Designing a minibinder for a DUF427 domain-containing protein from Chloroflexota

Target sequence: MVKLESDSSKPKVSIEYPNITITIEFAGVVVASTSRAIKVTATGMHSEYYIPSQDIKMQFLYPMHYSIWSKDNGKVTFWTLRIRGREAEAAAWSYFNPSPACRVIKDYISFEPISVDKYSLSA

Starting binder: RRRRRRRAILKILDRLRHMRYLYSNEDYKEILENFKENIIEEGESEEEIMAYIDEMIAEVEEEMEQ

Predicted complex (target, then binder):
Amino acid sequence: MVKLESDSSKPKVSIEYPNITITIEFAGVVVASTSRAIKVTATGMHSEYYIPSQDIKMQFLYPMHYSIWSKDNGKVTFWTLRIRGREAEAAAWSYFNPSPACRVIKDYISFEPISVDKYSLSA
Amino acid sequence: RRRRRRRAILKILDRLRHMRYLYSNEDYKEILENFKENIIEEGESEEEIMAYIDEMIAEVEEEMEQ
Repeated sequence: MVKLESDSSKPKVSIEYPNITITIEFAGVVVASTSRAIKVTATGMHSEYYIPSQDIKMQFLYPMHYSIWSKDNGKVTFWTLRIRGREAEAAAWSYFNPSPACRVIKDYISFEPISVDKYSLSA
Repeated sequence: RRRRRRRAILKILDRLRHMRYLYSNEDYKEILENFKENIIEEGESEEEIMAYIDEMIAEVEEEMEQ
């Protein structure tokens, strides 16, 4: 296991605006299609893509009562994806009050790739 | 239904394990404790779920003591 330099240290986070298109499909529907995703990478972790709600068919996303919260990172809301009688609980999440370093992703939504039928990136 | 609630909780916990190193030890412990309180408030009382969260908390507490 990799030990951090100090117990209170946070990993560094990088923010990128990649020139890609992300398409997400579930239950035969393109639920999100964006060229405006923000790529967030914490040191030593896989990158995550955050999508503006304008590029998401939000009628298929239902906020859960479950959330996570910390003083430094605020509240994270989890979303259930529901289309044509299929559900994927906690398939997505969004930050209401992200840390200052991640302010640009406020209310953007990231999807869990294994919870959807297709998660495509293309240049 | 109780089975759907259990599945949703376990998916969130799995996500938290995946994101472990996005957070400091103190933040991660706080997140787990707050989530445990949240699911109790929403009516979850299953001993196996509570024990699983308590194990995750104990793991981060061990890291904090090193």

Nothing here rests on measurement; every structure and every effect on binding is predicted.

Round 1. What is your verdict on the binder mutation N25D: a help, a hindrance, or neither? Prediction: neither, really. Position 25, in helix 2, has no lasting target contact as asparagine or aspartate. The binder shifts and its Arg4 loses a salt bridge to target Glu87, with no evident net cost.

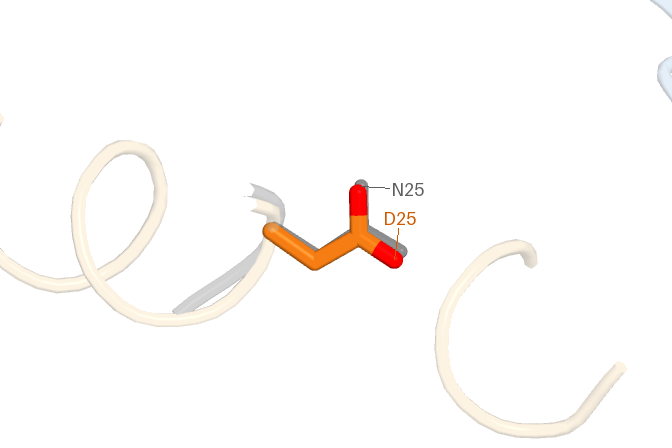
N25D, with no target residue near enough to draw; close-ups show old side chains in gray, new ones in orange and target residues in blue. In every panel, a dashed line is a polar contact in that particular model; the discussion ignores those that don't recur across predictions.

Round 2. Would you expect R7E/N34F to loosen the binder's hold? Prediction: yes, it loosens. In helix 1, glutamate gives up Arg7's salt bridge to target Glu89. In helix 2, phenylalanine loses Asn34's contact with target Trp69, including a backbone hydrogen bond its ring cannot make. Either loss could be responsible.

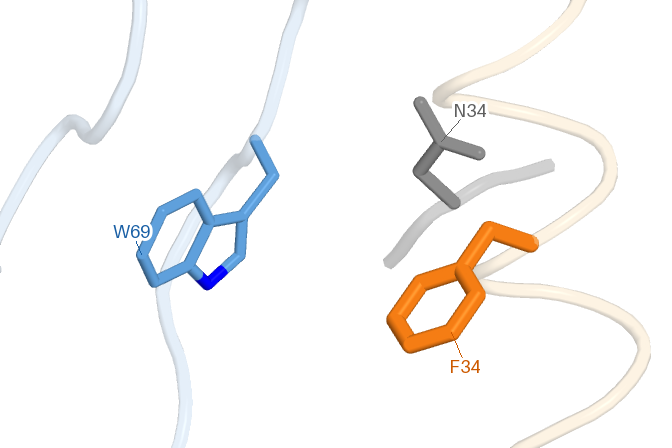
N34F and target Trp69.

Round 3. Should we expect L22I to boost binding? Prediction: no, expect little change. Leu22, at the end of helix 1, only grazes target Pro11 and Ala42, whereas isoleucine rests against Ala42 and Met45. These similarly sized hydrophobic residues seem interchangeable in this pose.

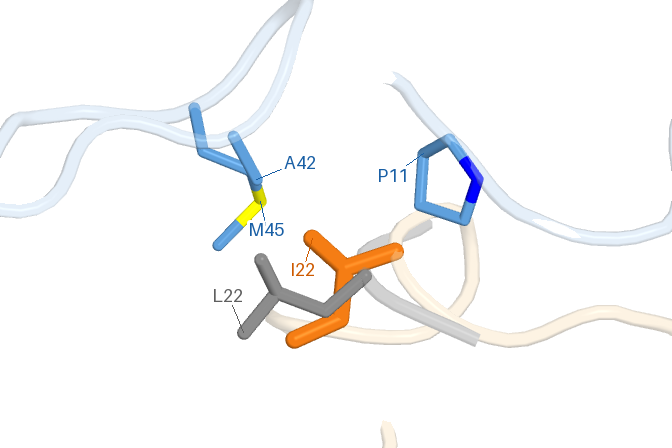
L22I with target Pro11, Ala42 and Met45.

Round 4. Would R7K likely compromise the hold? Prediction: unlikely; it probably stays the same. Lysine keeps the positive charge but loses the salt bridge to target Glu89. That bridge therefore looks dispensable, suggesting that round 2 suffers from the charge reversal, the change at position 34, or both.

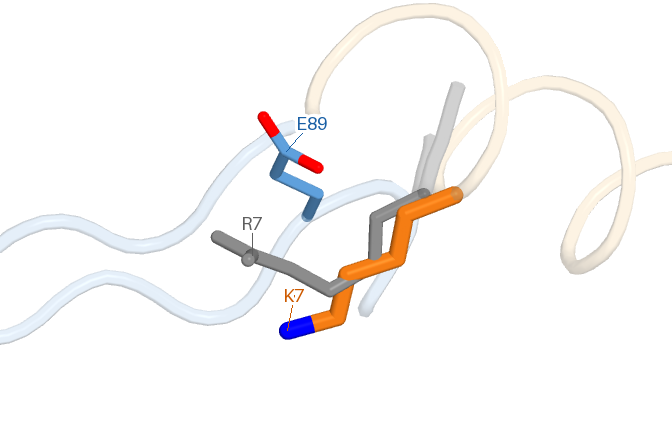
R7K and target Glu89.

Round 5. Does Q66E improve or worsen binding? Prediction: neither; it looks neutral. The binder's last residue has no persistent target contact in either form, so the added negative charge probably has little to act on.

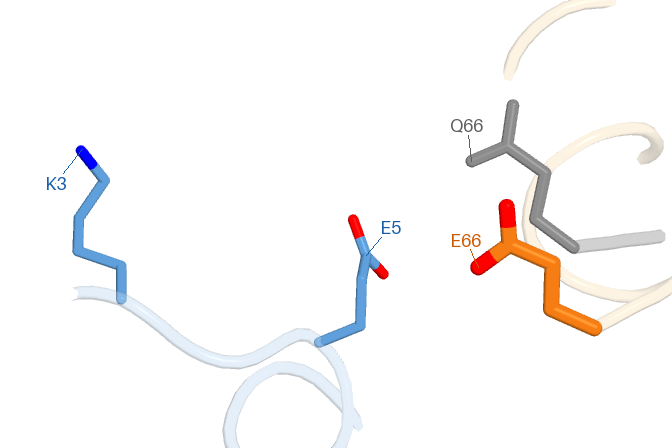
Q66E with target Lys3 and Glu5.

Round 6. How is binding affected by N25L/N38E? Prediction: it isn't, really. Leu25 stays clear of the target. Further along helix 2, Glu38 preserves Asn38's hydrogen bond to the backbone of target Ser67 and adds contact with Tyr66 and Ser67. Binder Ile31 meanwhile parts from target Ile68, so gains and losses may cancel.

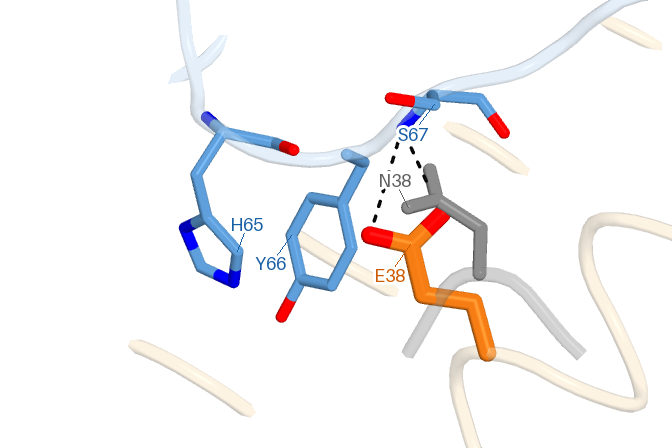
N38E with target His65, Tyr66 and Ser67.

Round 7. Is I31F a help, a hindrance, or neither? Prediction: a large help. Ile31, in helix 2, touches target Ile68 and Ser70; phenylalanine keeps these and extends to Trp69, Gly74, Lys75 and Val76. The binder shifts, bringing its Leu16 against target Val76 and Phe78. The broad ring probably fills space that isoleucine leaves open, burying more hydrophobic surface. This variant becomes the parent sequence.

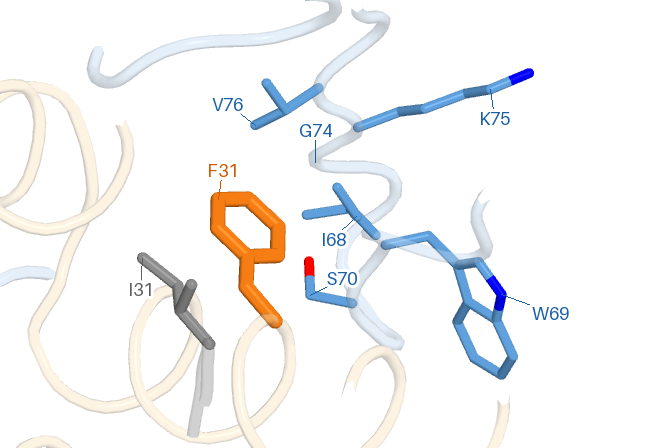
I31F with target Ile68, Trp69, Ser70, Gly74, Lys75 and Val76.

Round 8. Would you expect I9V/D27N to weaken the binder's grip? Prediction: yes, greatly. In helix 1, Val9 meets target Tyr66, which Ile9 only brushes. In helix 2, Asn27 keeps Asp27's hydrogen bond to target Ser70 and removes a negative charge near Asp72. These changes look harmless and do not explain the decline, although binder Leu16 and Phe31 do lose touch with target Val76 and Lys75, respectively.

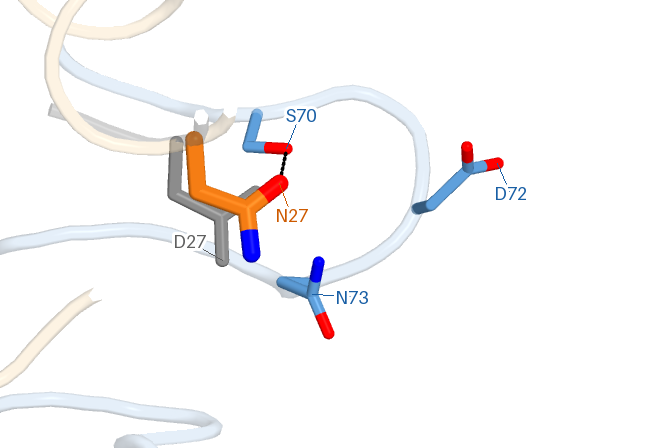
D27N with target Ser70, Asp72 and Asn73.

Round 9. Should we expect a boost from R20Q/N38D? Prediction: yes, a boost is likely. In helix 1, Arg20 has no lasting contact and Gln20 merely skims target Lys10. Asp38 retains Asn38's contacts with target Tyr66 and Ser67 and adds a hydrogen bond to the serine, whose hydroxyl suits a carboxylate. Less positive charge near Lys10 might also help, so the credit cannot be assigned. Both mutations join the parent sequence.

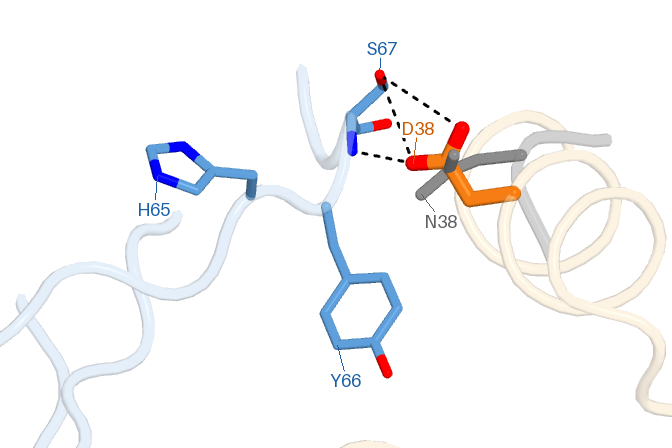
N38D with target His65, Tyr66 and Ser67.

Round 10. Is Y21P likely to compromise the hold? Prediction: yes, severely. Tyr21, late in helix 1, covers a hydrophobic patch formed by target Pro11, Val13, Ala42 and Met45. Proline reaches only Pro11 and Ala42. It also lacks the backbone hydrogen that helices use for bonding, so both lost coverage and distortion may contribute.

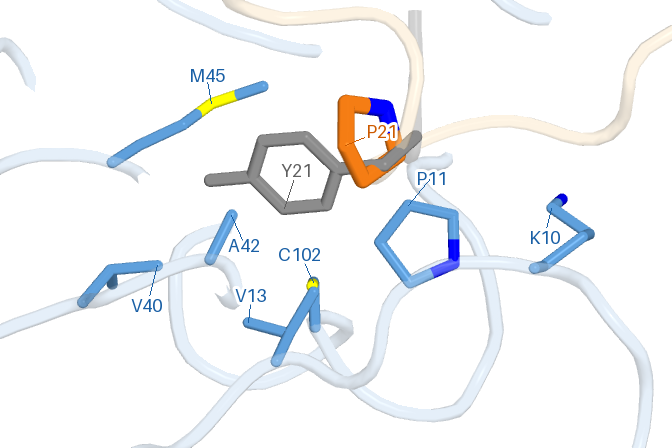
Y21P with target residues including Pro11, Val13, Ala42 and Met45.

Round 11. Can you tell whether M19S/E42K improves or worsens binding? Prediction: it improves it. In helix 1, Ser19 keeps Met19's contact with target Tyr95 and adds a hydrogen bond to it. In helix 2, Lys42 still lies against target Tyr66 but trades Glu42's hydrogen bond with that residue for one to the His65 backbone, where a carbonyl can accept from lysine. Binder Tyr21 also reaches target Val40. Either mutation could drive the gain, and both enter the parent sequence.

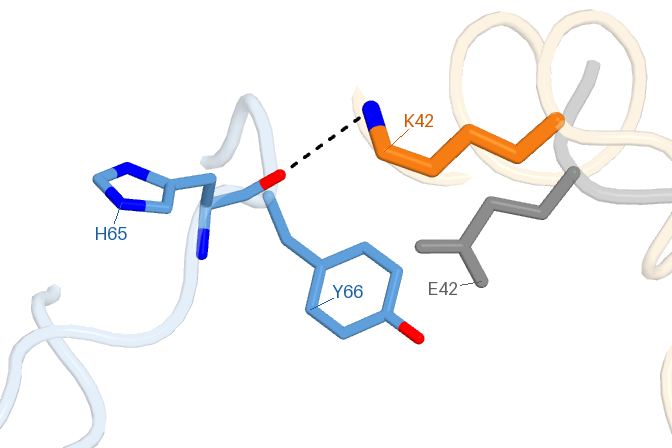
E42K with target His65 and Tyr66.

Round 12. What does E30Q/E44I do to binding? Prediction: very little. Gln30, in helix 2, reproduces Glu30's contacts with target Ser70 and Lys71, including the hydrogen bond to the Lys71 backbone, so charge seems unnecessary here. In the loop after this helix, isoleucine forfeits Glu44's hydrogen bond to target Tyr66. Binder Ile39 regains contact with that tyrosine, perhaps compensating.

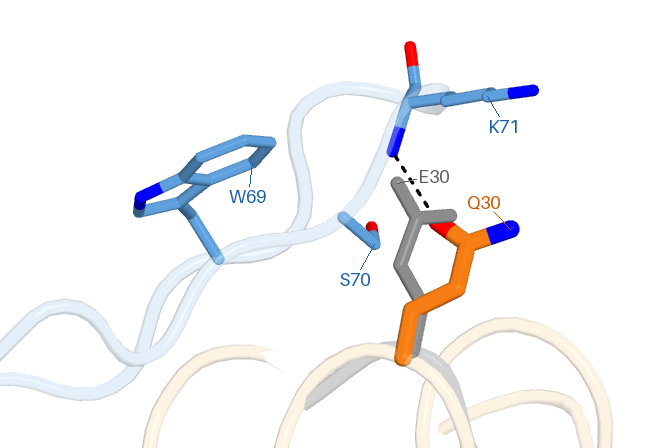
E30Q with target Trp69, Ser70 and Lys71.

Round 13. How would you judge Y23M/S24K: help, hindrance, or neither? Prediction: neither, really. Both positions lie in the loop joining helices 1 and 2. Tyr23 touches target Gly74, Val76, Tyr95, Asn97 and Pro98 and hydrogen-bonds to the backbones of Lys10, Lys75 and Phe96; methionine keeps only Tyr95 and Lys10. Lys24, replacing an unengaged serine, forms a salt bridge with target Asp72, which may offset those losses.

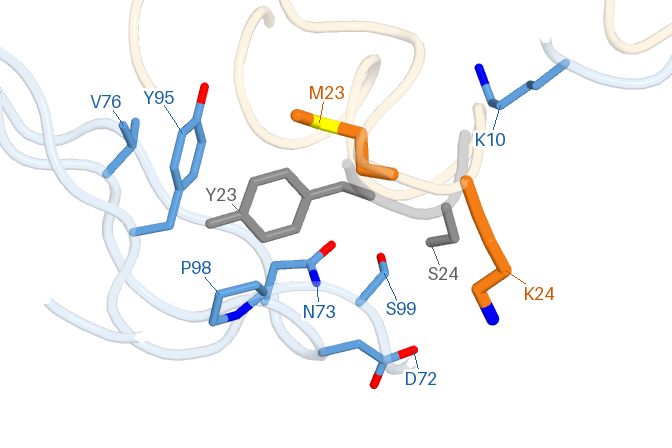
Y23M/S24K with target residues including Lys10, Asp72, Val76, Tyr95 and Pro98.

Round 14. Would you expect R15N/F31H to loosen the hold? Prediction: yes, it loosens. In helix 1, Asn15 stays against target Phe78 and Trp93 but, being uncharged, loses Arg15's salt bridge to Glu48. His31 gains hydrogen bonds to target Ser70 and Gly74 while giving up Phe31's reach to Lys75 and Val76. The new polar bonds apparently fail to repay the lost charge pairing, hydrophobic contact, or both.

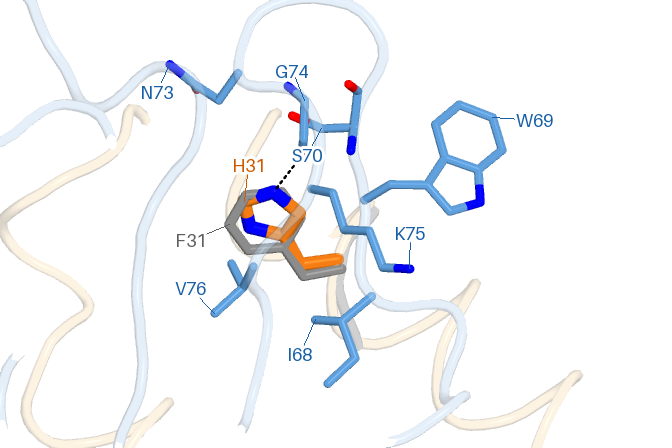
F31H with target residues including Ile68, Ser70, Gly74, Lys75 and Val76.

Round 15. Should N34D/K42P boost binding? Prediction: no, expect a steep decline. Unlike Asn34, aspartate cannot donate a side-chain hydrogen bond to the backbone of target Trp69, and it leaves that residue for a glancing contact with Lys75. Pro42 loses Lys42's contacts with target His65 and Tyr66 and may disrupt the end of helix 2. The two effects cannot be separated.

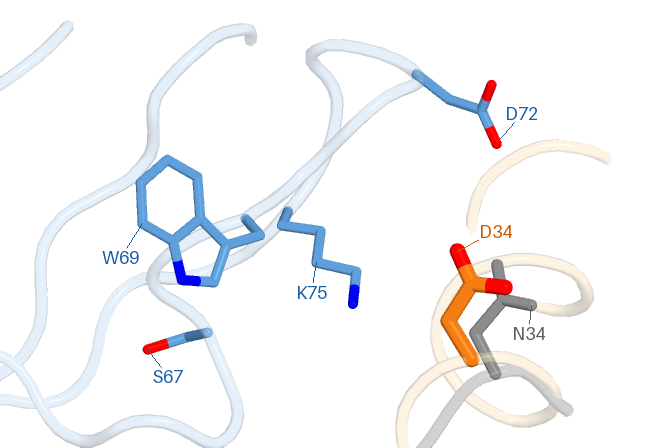
N34D with target Ser67, Trp69, Asp72 and Lys75.

Round 16. Would Y21V/D38F compromise the binder's grip? Prediction: yes, probably by a wide margin. Valine keeps target Val13 and Ala42 but falls short of Pro11, Val40 and Met45, which Tyr21 covers. Phe38 remains beside target Tyr66 and Ser67 without Asp38's hydrogen bond to the Ser67 backbone. Together with round 10, this suggests that position 21 needs bulk, though the lost bond may matter too.

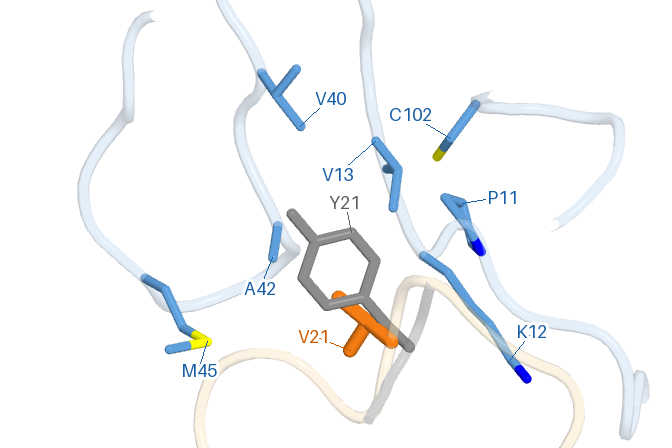
Y21V with target residues including Pro11, Val13, Val40, Ala42 and Met45.

Round 17. Does I12P/L22K improve or worsen binding? Prediction: it worsens it sharply, and the binder cannot be placed reliably. In the parent sequence, Ile12 sits against target Met64, Tyr66 and Phe78, and Leu22 against Tyr95, Cys102 and Ile105. Proline could break helix 1, and lysine would bring charge to a hydrophobic surface, but without a dependable pose both explanations are tentative.

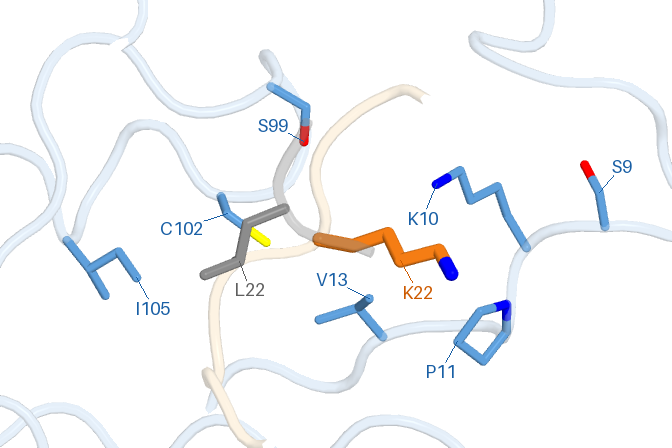
L22K, laid onto the parent's pose, with target residues including Ser99, Cys102 and Ile105.

Round 18. How is binding affected by R15K/E26I? Prediction: negatively. Lys15 keeps Arg15's salt bridge to target Glu48 and its contacts with Phe78 and Trp93, while position 26, in helix 2, stays off the target. These contacts do not explain the decline. Arginine's flat charged group may suit the aromatic rings better, but E26I could also be responsible.

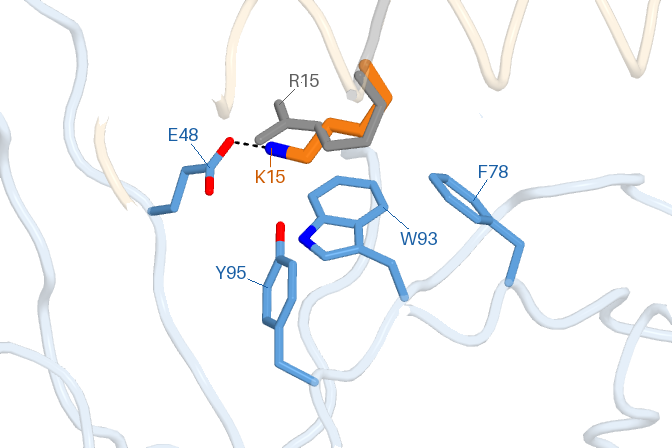
R15K with target Glu48, Phe78, Trp93 and Tyr95.

The best design overall comes from round 11 and carries M19S/R20Q/I31F/N38D/E42K. It is predicted to bind far better than the starting binder, with a confidently modelled interface.

Final binder: RRRRRRRAILKILDRLRHSQYLYSNEDYKEFLENFKEDIIEKGESEEEIMAYIDEMIAEVEEEMEQ

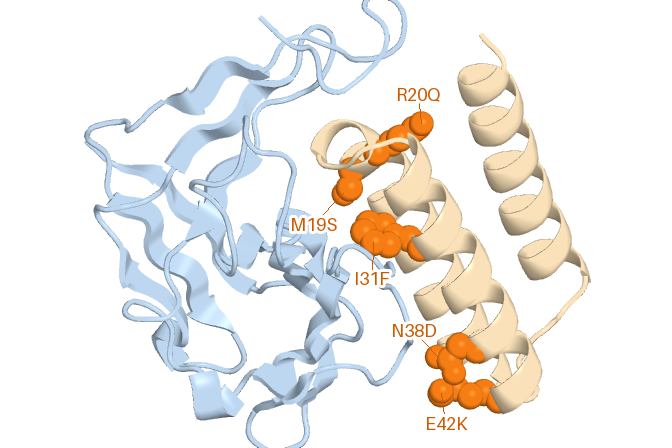
The final complex, with the target pale blue, the binder pale orange and the side chains that differ from the start as orange spheres.

For this target, the predictions favor hydrophobic coverage bordered by well-matched polar groups. The clearest preferences are for large aromatic residues on the binder: Phe31 across target Ile68 to Val76, and Tyr21 over the patch around target Val13 and Met45. With less direct evidence, they favor hydrophobic residues at binder positions 12, 16 and 22, and arginine at 15 beside target Glu48, Phe78 and Trp93.

Along helix 2, the predictions favor side chains that hydrogen-bond to the target's backbone: Asn34 to Trp69, Asp38 to Ser67 and Lys42 to His65. A small hydroxyl-bearing residue at binder position 19 appears to suit target Tyr95. Each of these preferences comes from paired mutations. Binder positions 25, 30, 44 and 66 tolerate the changes tried, and Tyr23 seems replaceable when Lys24 accompanies it.

The predictions argue against prolines in the contacting helices, a small residue at 21 and, more tentatively, charge at 22 or a polar ring at 31. Even mild-looking pairs such as I9V/D27N and R15K/E26I lower predicted binding, so preserved contacts alone do not make a mutation safe.